User: The target is a resolvase from Anthocerotibacteraceae: MPCYLGFDPGTVKCGLAAVRAGQVLVRAVVPMAEALPWVTQAVREFGMAGLVLGNQTGSRSWQVRLQTEFPELPIHLVDERYSSQEARLRYWDFYPARWQGWLPRSLRVVPTPYDDVVAVVLVERFLAQSTLSSV

The starting design is a 75-residue minibinder: RRRSRREALRLIARFARRDPRAARLARRALRARRPEILPASRRAKWTFVRHADGSLSVHGPRGRLHLDLRAFRFQ

Backbone model:
């Protein structure tokens, strides 16, 4: 089963998620300075079939940089519109609510960075697109 | 190609690279046979949680990491 690496770059921190067969093997929030070393380690340990990146401003410079560092690693761009909003809802699947559990998810306040959850959402969008595409 | 705890330790070591105490706690957390929170001190910069489902969470000053160690085994 192929493993895909989701990557959500930010200014200070980034999100990373390794997903295989619909299961999240790894999710992480790391400093941006650690992003490329982390990607290198993940590709080595899991044998990534591709990296999934959102199509935001700046994504093309990241695509070029990643292709330079990993010329054999396919880079897939996905629509990231509303991905943060979706990740705020999905957050509670990974980090169960404590005092906010009585609120609908749309009304909850996410108390921590959630870049790792965004990375999961990006991979899930990619996989959903691939299932619907004719090859 | 079976997954090993060595692969998990390598990922954690990158996350905790400048703190040998975090590396020791990581090894202890990976070897734990039951749920455990390490260290017990609230002043610690690192928290390692071995969950009942066998997963591992690491929370540190520079970020966080979660590993589904069961999913490593079917590789």
């Amino acid at each position: 089963m192929p493993c895909y690496l989701g990557f959500d770059p930010g200014t200070v921190k980034c999100g990373l998620a390794a997903v295989r067969a619909g299961q999240v093997l790894v999710r992480a929030v790391v400093p941006m300075a650690e992003a490329l070393p982390w990607v290198t380690q993940a590709v080595r340990e899991f044998g990534m079939a591709g990296l999934v990146l959102g199509n935001q401003t700046g994504s093309r410079s990241w695509q070029v940089r990643l292709q330079t560092e990993f010329p054999e690693l396919p880079i897939h761009l996905v629509d990231e519109r509303y991905s943060s909003q979706e990740a705020r809802l999905r957050y509670w699947d990974f980090y169960p609510a404590r005092w906010q559990g009585w609120l609908p998810r749309s009304l909850r306040v996410v108390p921590t960075p959630y870049d790792d959850v965004v990375a999961v959402v990006l991979v899930e969008r990619f996989l959903a697109q691939s299932t619907l595409s004719s090859v | 190609r079976r997954r090993s705890r060595r692969e998990a330790l390598r990922l954690i070591a990158r996350f905790a690279r400048r703190d040998p105490r975090a590396a020791r706690l990581a090894r202890r957390a990976l070897r734990a046979r039951r749920p455990e929170i390490l260290p017990a001190s609230r002043r610690a910069k690192w928290t390692f949680v071995r969950h009942a489902d066998g997963s591992l969470s690491v929370h540190g000053p520079r970020g966080r990491l979660h590993l589904d160690l069961r999913a490593f085994r079917f590789q």

Where does it sit?

Model: Binder strand 4 pairs with the target strand running from L25 to V29. Binder helix 1 lies against the target helix carrying E34, W38 and E45, next to F46. All structures here are computed, and every verdict on binding is a prediction from a modeled interface, not a measurement. Each round is compared with the parent sequence, meaning the best design so far.

User: How would R62Y+D68S+F72D change the binder's engagement with the target?

Model: It sharply weakens predicted engagement, leaving no reliable pose. In the parent, R62 rests on target P31, D68 pairs with the backbone of target L25, and F72 covers target V26 and F46. A charged aspartate plausibly suits that greasy patch poorly, though any of the substitutions could contribute.

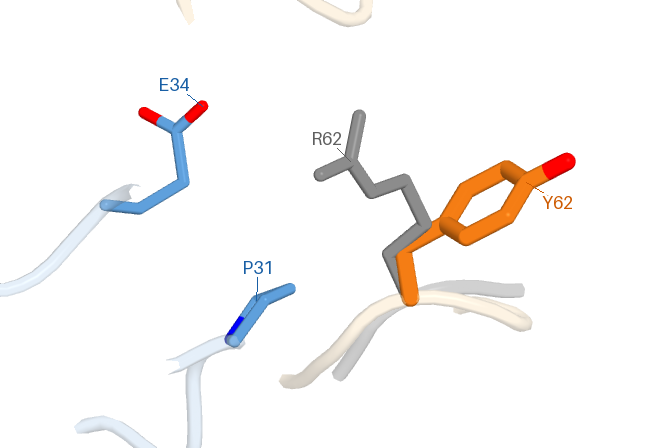
R62Y near target P31 and E34, with the old side chain gray, the new one orange and target residues blue. In every panel, a dashed line is a polar contact in that particular model; the description keeps to bonds found in a majority of the models.

User: I'm deciding whether to order R3Q+R14P+R64N. Does it bind better or worse?

Model: Neither; predicted binding is about the same, so the parent stays. Binder position 3 makes no lasting contact either way, and P14 keeps target W38 while trading P37 for E34. N64 gives up arginine's links to target Y95, T112, P113 and D116 but keeps the backbone hydrogen bond to V29, suggesting that strand pairing matters more here.

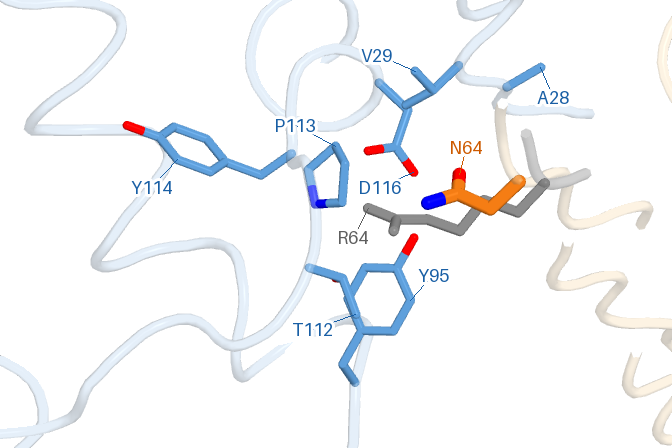
R64N with target V29, Y95, T112, P113 and D116.

User: Explain whether L11H+R64Y gains or loses affinity.

Model: It loses much of its predicted affinity, and no convincing complex forms. Binder L11 nestles among target W38, Q41 and F46, where a polar histidine probably fits badly. Tyrosine also cannot reproduce R64's salt bridge to target D116, although the previous variant managed without it.

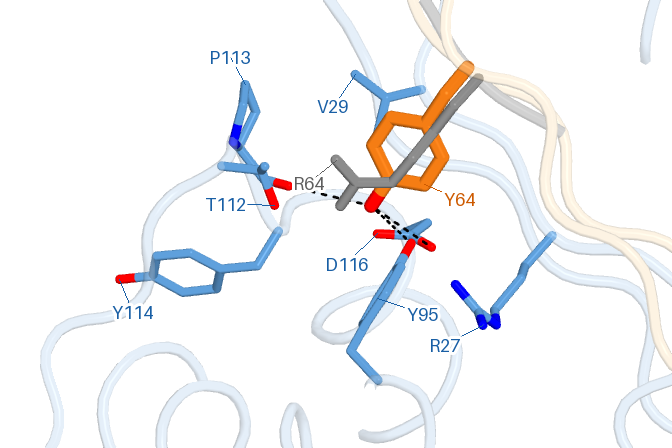
R64Y with target V29, Y95 and D116.

User: What would R43N+R64M do to engagement?

Model: It strengthens modeled engagement and becomes the parent sequence. Binder position 43, in a loop, has no steady contact before or after. M64 keeps the backbone bond to target V29 and lies against D116 in place of the salt bridge, while binder R10 adds packing on target E45. These contacts don't clearly explain the gain, and neither substitution can be credited alone.

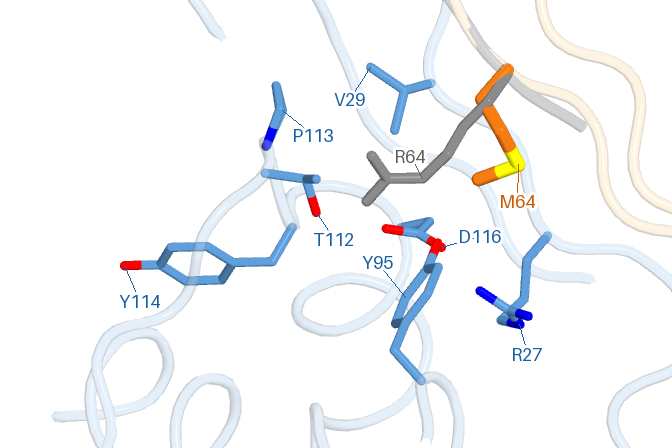
R64M with target V29, Y95 and D116.

User: Would G63R+L65F+D68S bind better or worse?

Model: Far worse in the prediction, with no dependable placement. All three lie on binder strand 4: G63 grazes target V29, L65 meets W38, and D68 pairs with L25. Larger side chains at 63 and 65 may crowd the paired strands.

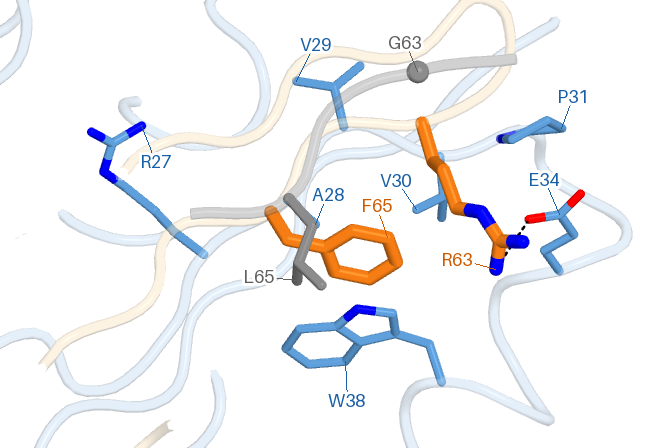
L65F and G63R with target V29, V30 and W38.

User: Does L67A+F72W gain or lose affinity?

Model: It loses predicted affinity heavily, and the pose becomes uncertain. Binder L67 contacts target V26, while F72 spans L25, V26 and F46. Alanine removes nonpolar surface, and the bulkier tryptophan may not fit well enough to make up for it.

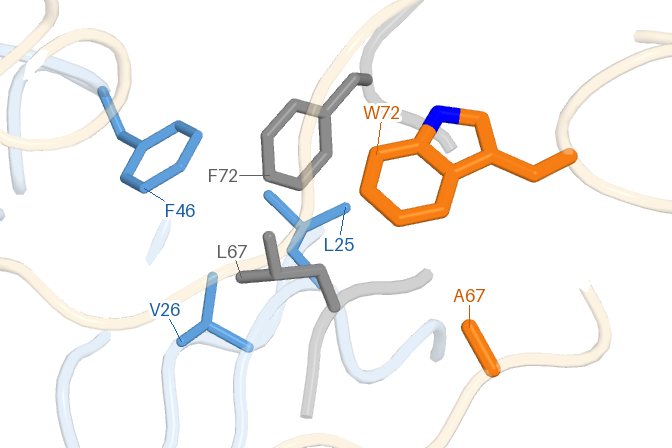
F72W and L67A, overlaid on the parent's pose, with target L25, V26 and F46.

User: How would L11K+F15V+D68E change engagement?

Model: It greatly weakens predicted engagement, without a clear bound arrangement. Lysine brings a charge to L11's seat by target W38 and F46, and valine shortens F15's reach toward target V30 and W38. Both could erode helix 1's nonpolar face. D68E keeps the charge beside target L25, and its share is unknown.

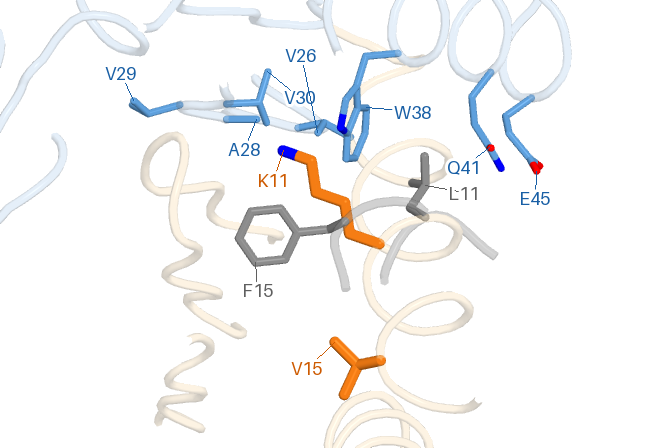
L11K and F15V, overlaid on the parent's pose, with target V30, W38, Q41 and E45.

User: Is L11I+R14E worth ordering?

Model: Predicted binding drops steeply, and no pose is trustworthy. Isoleucine remains nonpolar, but its branching near the backbone may spoil L11's fit against target W38. Binder R14 lies over target P37 and W38 and hydrogen-bonds to Q41. Glutamate there would face a helix already carrying the acidic E34 and E45.

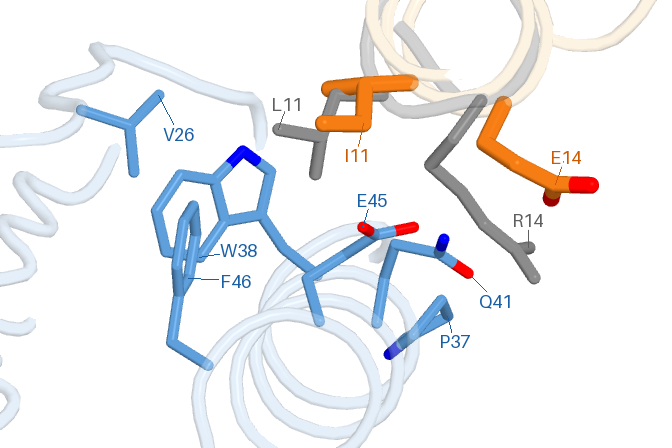
L11I and R14E with target P37, W38, Q41 and F46.

User: Explain whether R10E+R62V gains or loses affinity.

Model: It loses a great deal of computed affinity. Binder R10 forms a salt bridge with target E45, whereas E10 only brushes Q41. V62 still rests on target P31 but lacks the salt bridge that R62 makes to E34 in this parent. Losing two charge pairs is the likely cost, though their shares can't be separated.

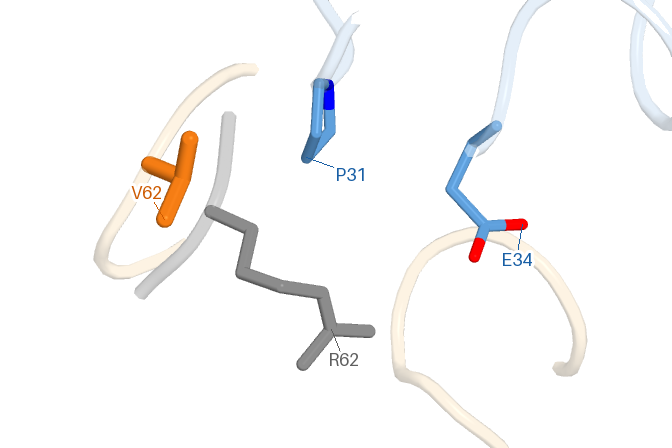
R62V with target P31 and E34.

User: What happens to engagement with L11F+D68W+Q75I?

Model: It falls sharply in the model, which finds no settled pose. Phenylalanine may be too large for L11's niche by target W38 and F46. Tryptophan adds bulk where D68 meets target L25, and isoleucine replaces the terminal Q75, which touches target R20 and F46. Extra hydrophobicity alone does not appear to be enough.

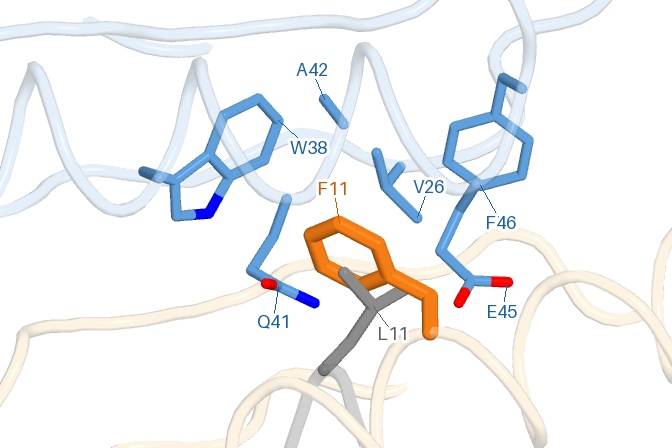
L11F with target W38, Q41, E45 and F46.

User: Does R3L+E7S bind better or worse than the parent?

Model: Better; predicted binding improves, and this becomes the parent sequence. Binder R3 has no steady partner, but L3 reaches target F46. E7 puts a negative charge near target E45, whereas S7 hydrogen-bonds to it. Added nonpolar contact and relieved repulsion are both plausible contributors, even as binder R14 leaves target P37 and binder F72 leaves target V26.

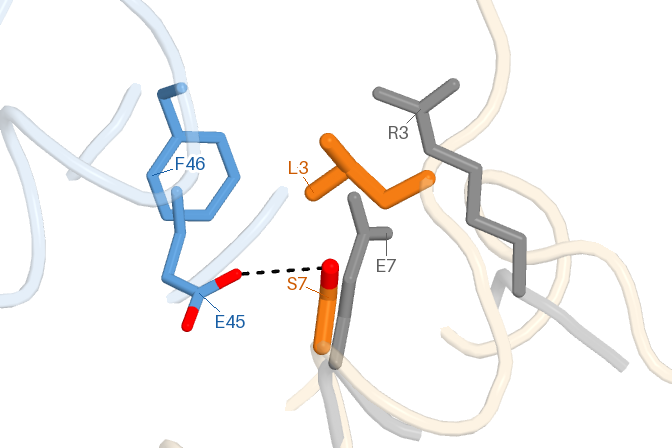
E7S and R3L with target E45 and F46.

User: Does S4T+T47V gain or lose affinity?

Model: Neither; predicted affinity is conserved, and the parent stays. Binder positions 4, in a loop, and 47, on strand 2, make no stable target contact before or after. Small shifts elsewhere may cancel: binder R1 gains a hydrogen bond to the backbone of target R44, for example, while binder F15 loses target W38.

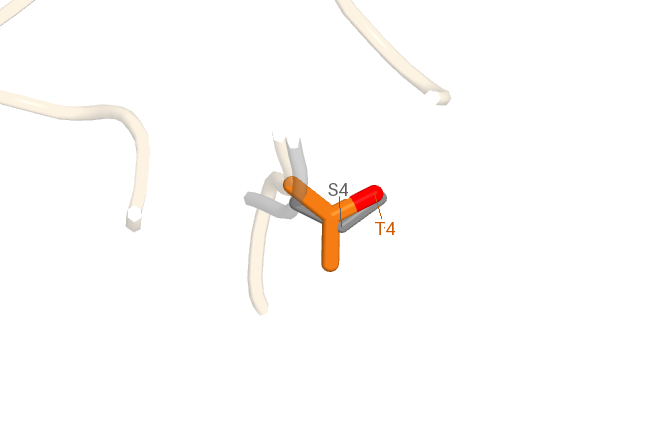
S4T, with no target residue close enough to be drawn.

User: How would R62D+L65D change engagement?

Model: It severely weakens predicted engagement, with no credible docking. D62 puts an acid where R62 pairs with target E34, and D65 puts a charge where leucine lies against target W38. Repulsion and the cost of burying a charge are both reasonable suspects.

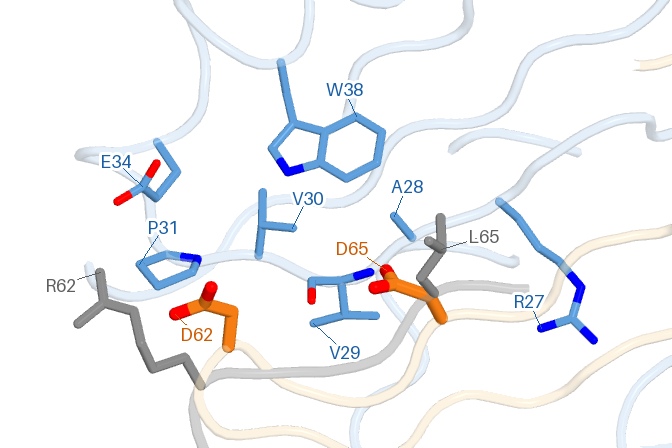
R62D and L65D, overlaid on the parent's pose, with target P31, E34 and W38.

User: I'm considering ordering T47V+S55T+M64R. Is it better or worse?

Model: Neither; it is expected to bind about equally, so the parent is kept. Binder positions 47 and 55, on strands 2 and 3, still have no steady partners. R64 keeps the V29 backbone pairing and recovers hydrogen bonds to target Y95 and P113 and the D116 salt bridge. Those extra contacts bring no net gain in this combination.

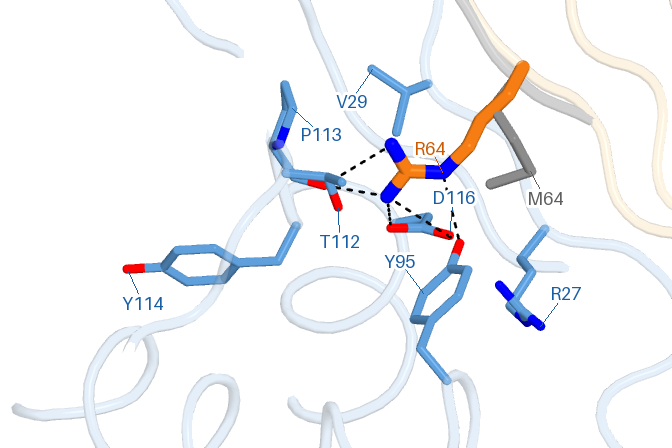
M64R with target V29, Y95, P113 and D116.

User: Explain whether K45E+S55T+M64R gains or loses affinity.

Model: It loses predicted affinity. R64 again links to target Y95, P113 and D116, and binder positions 45 and 55 lack steady contacts. This differs from the previous variant only in carrying K45E instead of T47V. The charge reversal in that binder loop might act at a distance on an acidic site, but direct contacts don't account for the drop.

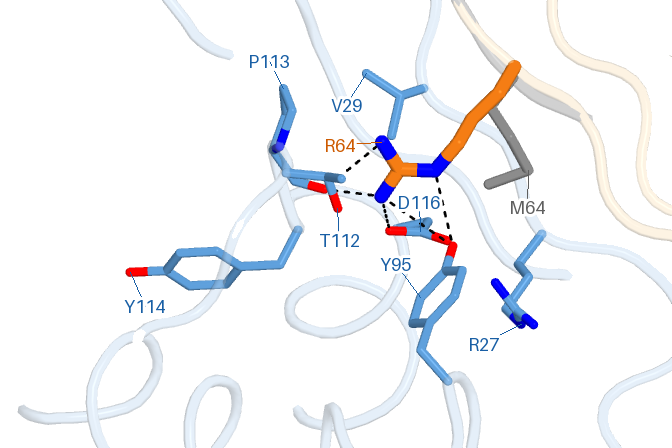
M64R with target V29, Y95, P113 and D116.

User: What would F15Y+H66T+D68Q do to engagement?

Model: It weakens modeled engagement greatly, leaving the binder's position unresolved. Tyrosine adds a hydroxyl where F15 meets target V30 and W38. Binder H66 and D68 pair with the backbones of target R27 and L25, and H66 makes a further hydrogen bond to R27. The new residues could keep the backbone bonds in principle, so altered side-chain fit is a possible cause.

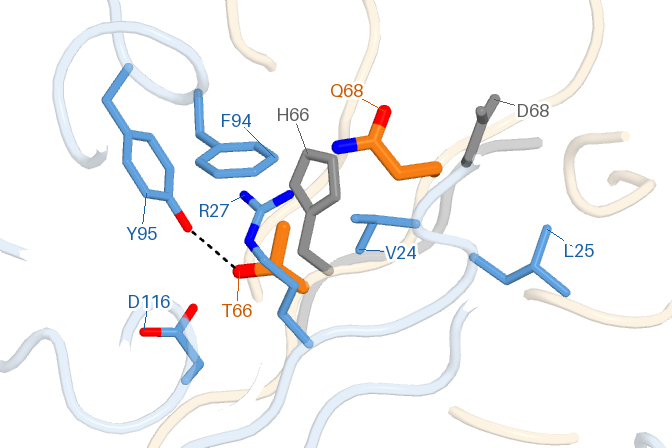
H66T and D68Q with target L25 and R27.

User: Would L3M+L65P bind better or worse?

Model: Much worse by prediction, with no firm pose. Methionine is a mild replacement for L3 against target F46. Proline is the likelier problem: it replaces L65's contact with target W38, lacks a backbone NH and tends to distort strands, here in the middle of the pairing segment.

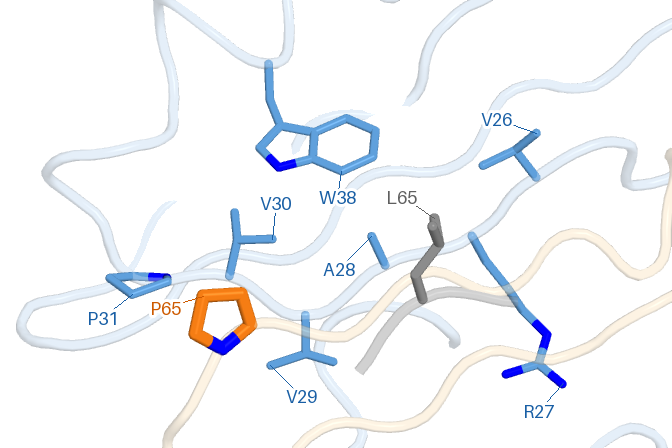
L65P, overlaid on the parent's pose, with target R27, V29 and W38.

User: Does L11H+H66E gain or lose affinity?

Model: It loses predicted affinity by a wide margin, and no reliable complex emerges. Histidine again takes L11's place against target W38 and F46. Glutamate at 66 might attract target R27, but it removes the histidine ring that lies against that residue. Both L11H variants fare badly, which casts suspicion on it, though it never appears alone.

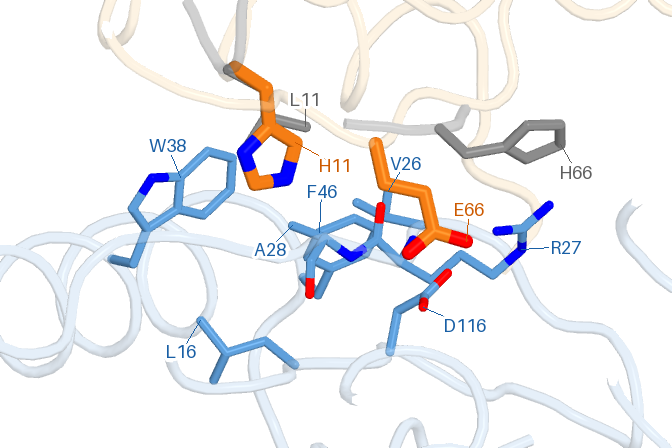
H66E and L11H, overlaid on the parent's pose, with target R27, W38 and F46.

User: How would S4T+S55T+M64R change engagement?

Model: It strengthens predicted engagement and becomes the parent sequence. Neither threonine holds a target contact. R64 hydrogen-bonds to target Y95, T112 and the P113 backbone and forms the D116 salt bridge. Binder R1 reaches the backbone of target R44, as in the other S4T variant. Since S4T and S55T+M64R each gave no gain alongside T47V, the benefit seems to depend on the combination.

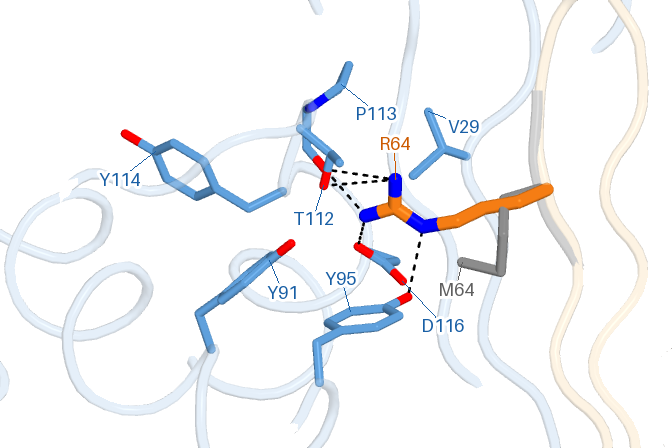
M64R with target V29, Y95, T112, P113 and D116.

User: Which design is best overall?

Model: That last variant, which is predicted to bind far better than the start and has a confidently modeled interface. It carries R3L+S4T+E7S+R43N+S55T, with position 64 back to arginine.

Its sequence is: RRLTRRSALRLIARFARRDPRAARLARRALRARRPEILPASRNAKWTFVRHADGTLSVHGPRGRLHLDLRAFRFQ

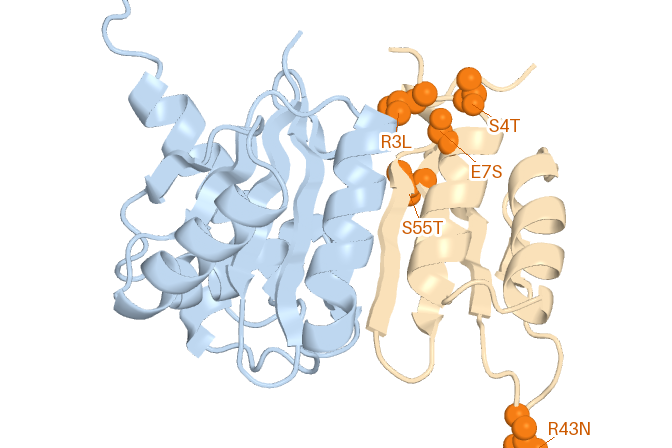
The final complex, with the target pale blue, the binder pale orange and side chains that differ from the start as orange spheres.

User: What does this target want from a binder?

Model: The predictions favor an intact strand, with binder positions 64, 66 and 68 pairing with the backbones of target V29, R27 and L25. Position 64 is adaptable: arginine reaches target Y95 and D116, but methionine and asparagine also appear in designs that hold up.

They also favor well-fitted nonpolar side chains: binder L11 and L65 against target W38, F15 on V30, L67 on V26 and L3 on F46. Around that core, the target's acids are best met by binder R10 and a neutral hydrogen-bonding residue such as S7 at E45, and by R17 at E34, with R62 nearby.

They disfavor acids facing those glutamates, charge or proline in the nonpolar core, and changes of size or shape there. Every variant altering binder L11, F15, L65, H66, L67, D68 or F72 fares far worse in the models, but always with other substitutions present, so the evidence is stronger for preserving that surface as a whole than for any single residue.